Engineer: The target is a Dyadobacter nucleotidyltransferase, or possibly one domain of it: MKWLENYRAEIESLCSTYKVKTLYAFGSVLTANFTDESDIDLIVDFFDMEVEEYADNYFNFKFALQDLFGRQVDLLEERAKMNPLVRELVNLQKQPVLNHSILP

The starting design is an 88-residue minibinder: DDERRRLRKLARIFSILFYLVGQNPEFRDAFEEIARRIRRARNGDVSEEELRVIERLLMELLKRMEKAYPDDGDKFSEILDELRRELR

Where do they meet?

Analyst: The binder's first two helices cover a helical stretch of the target from Val51 to Asp67, where exposed Tyr54, Tyr58, Phe59 and Phe63 lie among charged residues. Binder contacts also reach the target's Glu77, on a strand, and Arg79 and Ala80, in a loop. Every structure and outcome here is computed from models, not measured.

Engineer: Following Y19L, Q23E and R36Y, how does the binder compare with the start?

Analyst: It is predicted to bind worse. The binder's Tyr19, in helix 1, lies against target Val51, Tyr54 and Arg79. Its loop residue Gln23 hydrogen-bonds to target Glu77, and its Arg36, in helix 2, rests on target Phe63. The variant has no reliable pose, but a glutamate might repel Glu77, and leucine offers less surface than tyrosine.

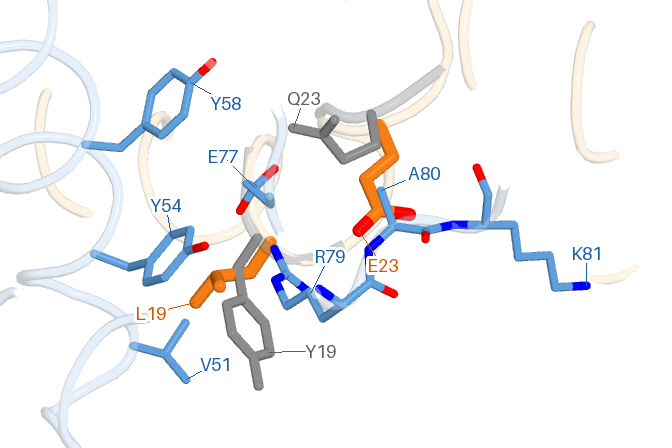
Q23E and Y19L overlaid on the earlier pose near target Tyr54, Glu77 and Arg79, with old side chains gray, new ones orange and target residues blue. Here and below, any dashes link polar atoms that lie close in one sampled model; some don't hold up in repeat predictions, and the text doesn't count them.

Engineer: Suppose Q23R and R39K were present. Would this be a poorer binder?

Analyst: Yes, a poorer one by prediction. Arginine might seem suited to target Glu77, and lysine keeps the charge that binder Arg39, in helix 2, pairs with target Asp67. Yet the placement is uncertain, so contacts cannot explain the decline.

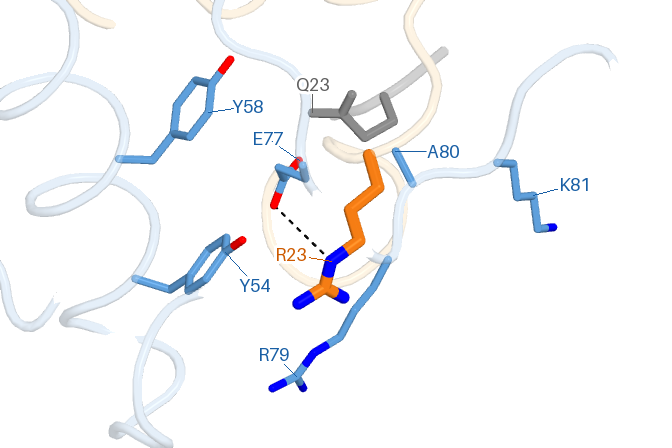
Q23R near target Tyr58, Glu77 and Ala80.

Engineer: Do R12E and R42K do anything to binding?

Analyst: Yes, they greatly weaken predicted binding. The binder's Arg12, in helix 1, leans on target Glu52, and its Arg42, in helix 2, forms a salt bridge with target Asp56. No dependable pose emerges. Lysine keeps its charge, so I suspect the new glutamate, which would face another acid.

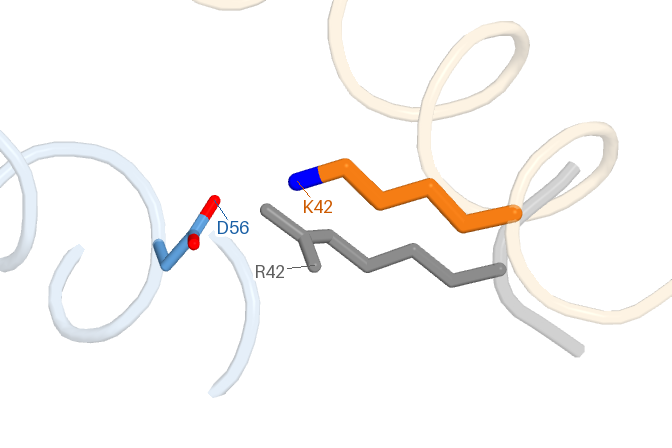
R42K beside target Asp56.

Engineer: Has binding improved in the version with S15T and F31H?

Analyst: No, modelled binding has declined. The binder's Ser15, in helix 1, hydrogen-bonds to the target backbone at Val51, Glu52, Tyr54 and Ala55, while its Phe31, in helix 2, only grazes target Phe59. Threonine keeps the hydroxyl, but its extra methyl may crowd that close fit. Without a trustworthy pose, this remains an inference.

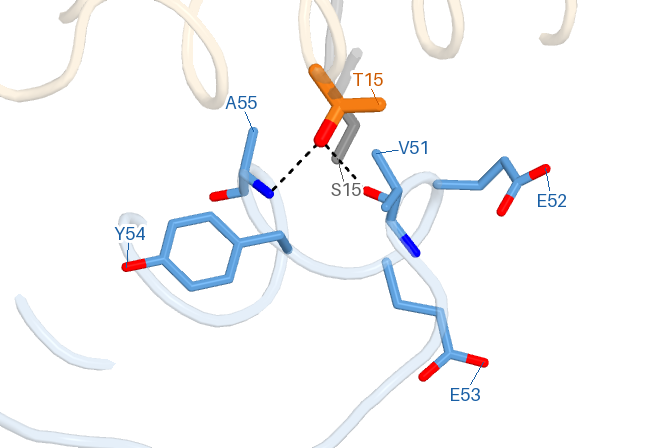
S15T beside the target stretch from Val51 to Ala55.

Engineer: What is the expected outcome of R12K with R39Q?

Analyst: Probably improved binding. The binder's Lys12 stays against target Glu52, still positive. Its Gln39 keeps the contact with target Phe63 and trades the Asp67 salt bridge for a hydrogen bond to target Asn60, so that bridge appears dispensable. Neither mutation can take sole credit, and both enter the best design so far.

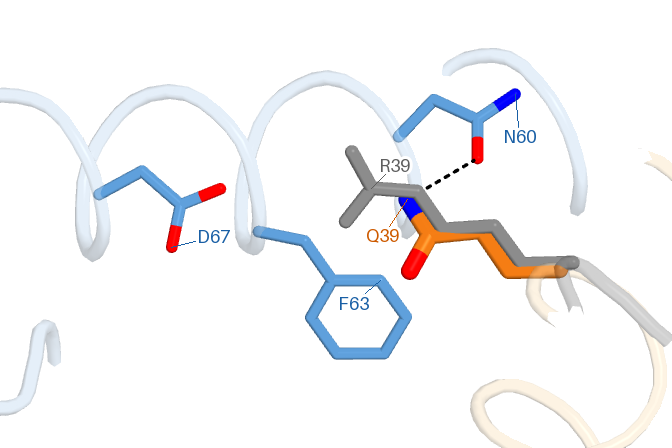
R39Q among target Asn60, Phe63 and Asp67.

Engineer: Is a variant adding F14L, S15I and F31L predicted to be the better binder?

Analyst: No, predicted far worse. The binder's Phe14, in helix 1, sits against target Ala55 and Phe59. Two aromatic rings go, and isoleucine at 15 removes the hydroxyl while adding bulk beside the target backbone. That seems the likeliest problem, though the model cannot place this variant with confidence.

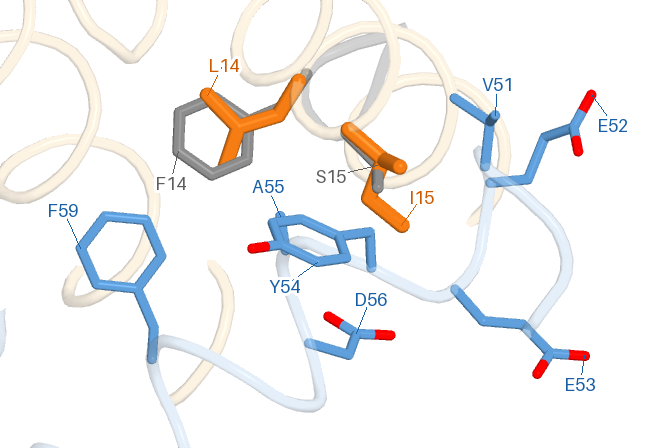
S15I and F14L overlaid on the earlier pose near target Glu52, Ala55 and Phe59.

Engineer: With S15T, A35I and Q39D, how does it compare with the best design so far?

Analyst: It is predicted to bind much worse. The binder's Ala35, in helix 2, fits against target Phe59 and Phe63, where isoleucine may be too large. Threonine again branches at 15, and aspartate at 39 brings negative charge toward an acidic surface. Any of these could matter, and no pose is firm enough to decide.

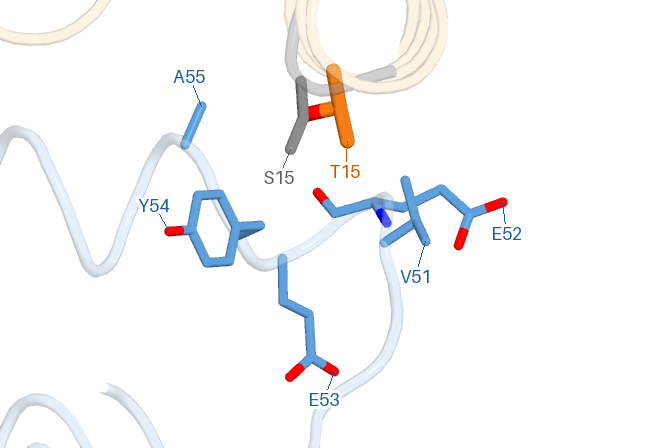
S15T overlaid on the earlier pose beside target Val51 through Ala55.

Engineer: Suppose I16K and Y19W were present. Would binding be poorer?

Analyst: No, it is expected to be better. In helix 1, the binder's Ile16 only brushes target Val51, whereas Lys16 settles against target Glu52, a plausible charge match. Its Trp19 keeps tyrosine's contacts with target Val51, Tyr54 and Arg79, including the backbone hydrogen bond to Arg79. Both mutations are carried forward.

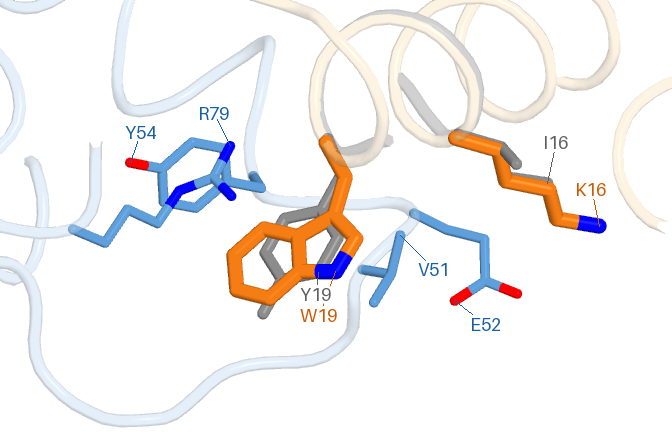
Y19W and I16K near target Val51, Glu52, Tyr54 and Arg79.

Engineer: Do F18Y, E32S and Q39E affect binding?

Analyst: Yes, they sharply weaken it in the prediction. The binder's Phe18, in helix 1, nestles among target Tyr54, Ala55, Tyr58, Phe59 and Glu77. In helix 2, serine cannot reproduce the salt bridge from binder Glu32 to target Lys62, and Glu39 puts an acid where glutamine touches target Phe63. The pose is unresolved, so these are only candidate causes.

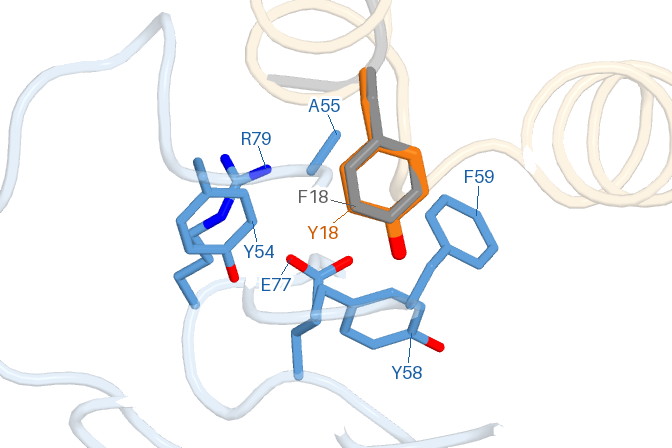
F18Y overlaid on the earlier pose among target Tyr54, Tyr58, Phe59 and Glu77.

Engineer: Does the F14Q and F18Y version improve on the best design so far?

Analyst: No, predicted binding is on a par, and neither is kept. The binder's Gln14 makes only glancing contact with target Ala55 and Phe59. Its Tyr18 retains phenylalanine's contacts and adds a hydrogen bond to target Glu77, so a gain may offset a loss. Since tyrosine fits here, the previous round's decline more likely involves position 32 or 39.

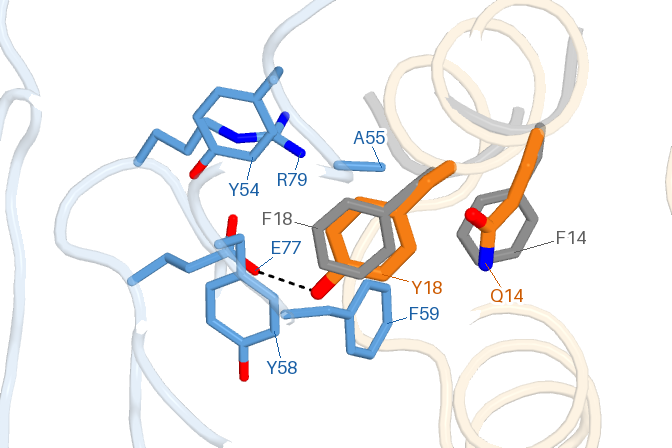
F18Y and F14Q near target Ala55, Tyr58, Phe59 and Glu77.

Engineer: What should we expect from E3R, W19Y and V21H?

Analyst: Probably stronger binding, and all three join the best design so far. The restored binder Tyr19 has the same target partners as tryptophan. Binder positions 3, in helix 1, and 21, in the loop, have no lasting target contact before or after. The contacts do not explain this gain.

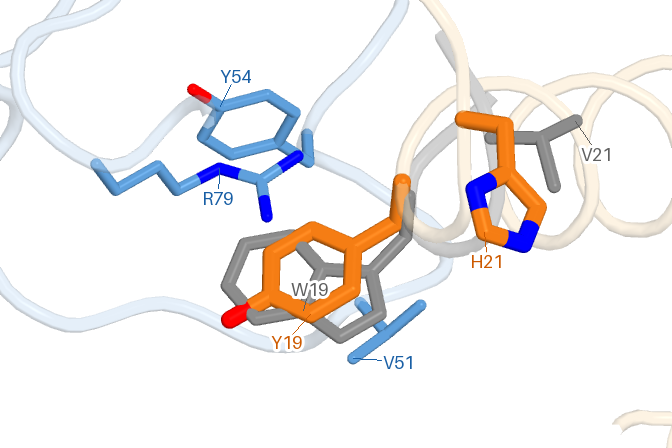
W19Y and V21H, with target Val51, Tyr54 and Arg79.

Engineer: Is the Y19N and F31M variant predicted to be better?

Analyst: No, far worse. The binder's Asn19 scarcely reaches target Val51 and Tyr54 and loses Arg79. Nearby, binder Ser15 loses its hydrogen bond to Tyr54 and its side contact with Ala55, and binder Lys16 leaves target Glu52. The binder's Met31 and Glu32 now rest on target Phe59, apparently without compensating. I infer that a large ring at 19 helps seat helix 1.

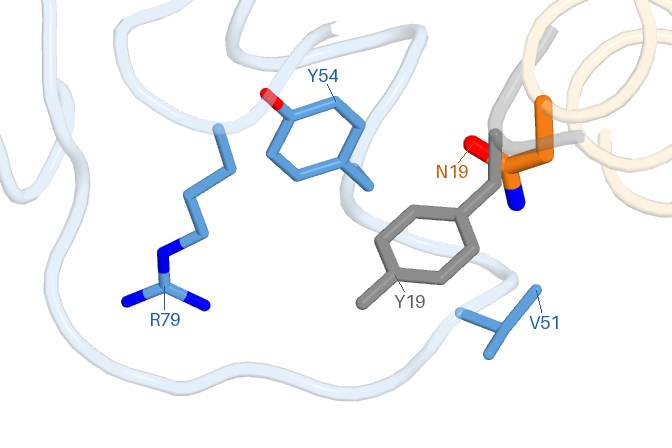
Y19N near target Val51, Tyr54 and Arg79.

Engineer: Following Q23G, E26R and R42K, how does the binder compare?

Analyst: It is predicted to bind comparably, so the best design so far stands. The binder's Gly23 gives up glutamine's hydrogen bonds, by now to both target Tyr58 and Glu77, suggesting they are not essential. Binder position 26, in helix 2, stays clear of the target, and binder Lys42 preserves the salt bridge to target Asp56.

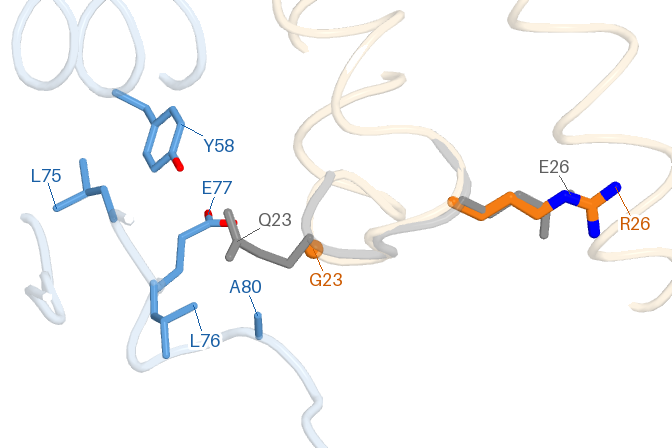
Q23G and E26R, with target Tyr58, Glu77 and Ala80.

Engineer: Suppose we had F18R and Y19Q. Would that be a poorer binder?

Analyst: Yes, a much poorer one in the model. The binder's Arg18 gains a salt bridge to target Glu77 but loses target Tyr54, and its Gln19 only skims target Val51. Binder Ser15 and Lys16 lose the same contacts as with Asn19, despite new ones from Ser15 to Val51 and from binder Glu32 to target Phe59. A charge pair seems a poor substitute for two rings.

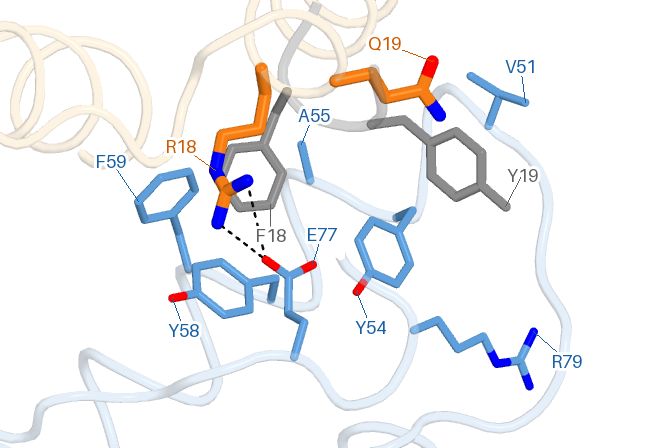
F18R and Y19Q near target Val51, Tyr54, Phe59 and Glu77.

Engineer: Do R42K and R84E do anything to binding?

Analyst: Not really; they are predicted to be neutral and are not kept. The binder's Lys42 again pairs with target Asp56, while its position 84, in helix 4, makes no consistent contact either way. This points further toward R12E as the cause of the earlier decline with R42K.

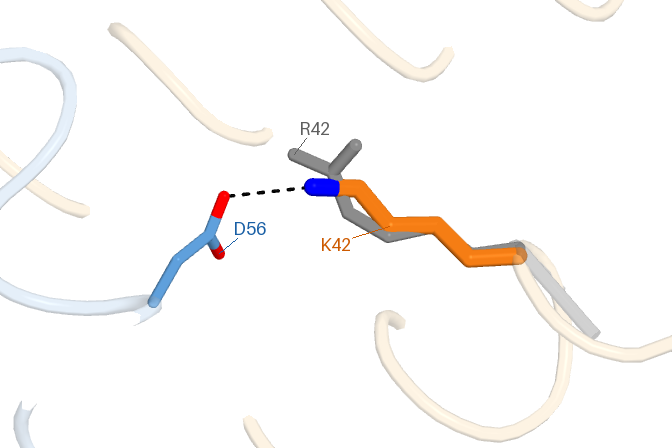
R42K next to target Asp56.

Engineer: Has binding improved with S15L, F18S and F31L?

Analyst: No, computed binding has fallen steeply. Leucine at binder position 15 cannot make serine's side-chain hydrogen bonds, and serine at 18 is too small to cover the target's aromatic patch. Position 31 also loses its ring. These explanations are tentative, because no convincing pose forms.

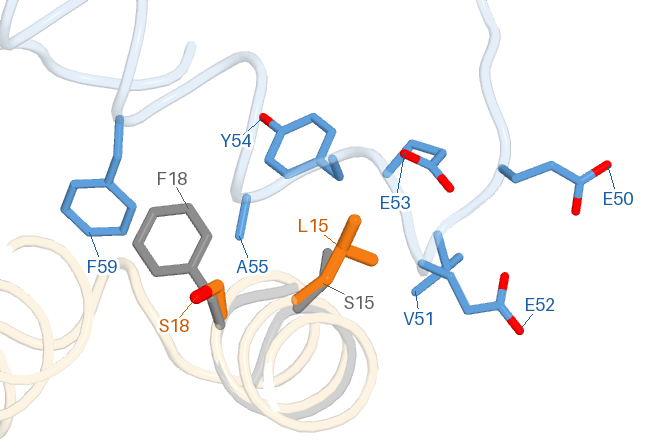
S15L and F18S overlaid on the earlier pose near target Glu52, Tyr54, Ala55 and Phe59.

Engineer: Which design is best overall?

Analyst: The one carrying E3R, R12K, I16K, V21H and R39Q. It has a confident modelled interface and is predicted to bind far better than the start. Its sequence is: DDRRRRLRKLAKIFSKLFYLHGQNPEFRDAFEEIARRIQRARNGDVSEEELRVIERLLMELLKRMEKAYPDDGDKFSEILDELRRELR

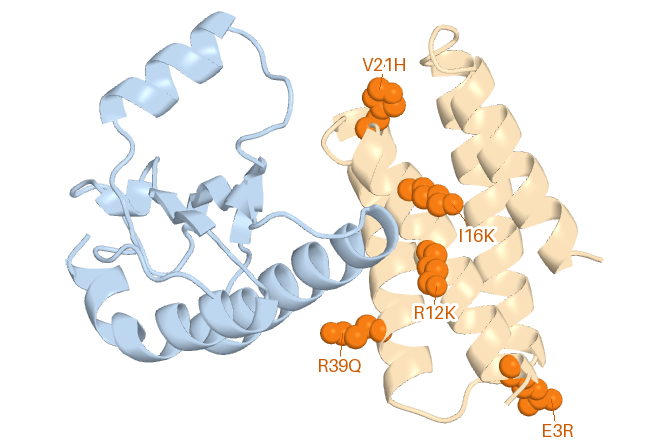
The final complex, with the target pale blue, the binder pale orange and side chains that differ from the start as orange spheres.

Engineer: So what does this target want from a binder?

Analyst: The predictions favor aromatic side chains on helix 1: phenylalanine or tyrosine at 18 for the target's Tyr54, Tyr58 and Phe59, and tyrosine or tryptophan at 19 for its Val51, Tyr54 and Arg79. They favor serine at 15, close against the target backbone, and positive side chains at 12 and 16, facing target Glu52.

On helix 2, the favored design has Glu32 opposite target Lys62, small Ala35 and neutral Gln39 against target Phe63, and a positive residue at 42 for target Asp56, where either arginine or lysine serves. Binder positions 14 and 23 look more forgiving, although both charged replacements at 23 appear in weaker variants.

The predictions argue against larger residues at 15, nonaromatic ones at 18 or 19, and acids at 12 or 39. Every round combines mutations, so each single-position preference is an inference.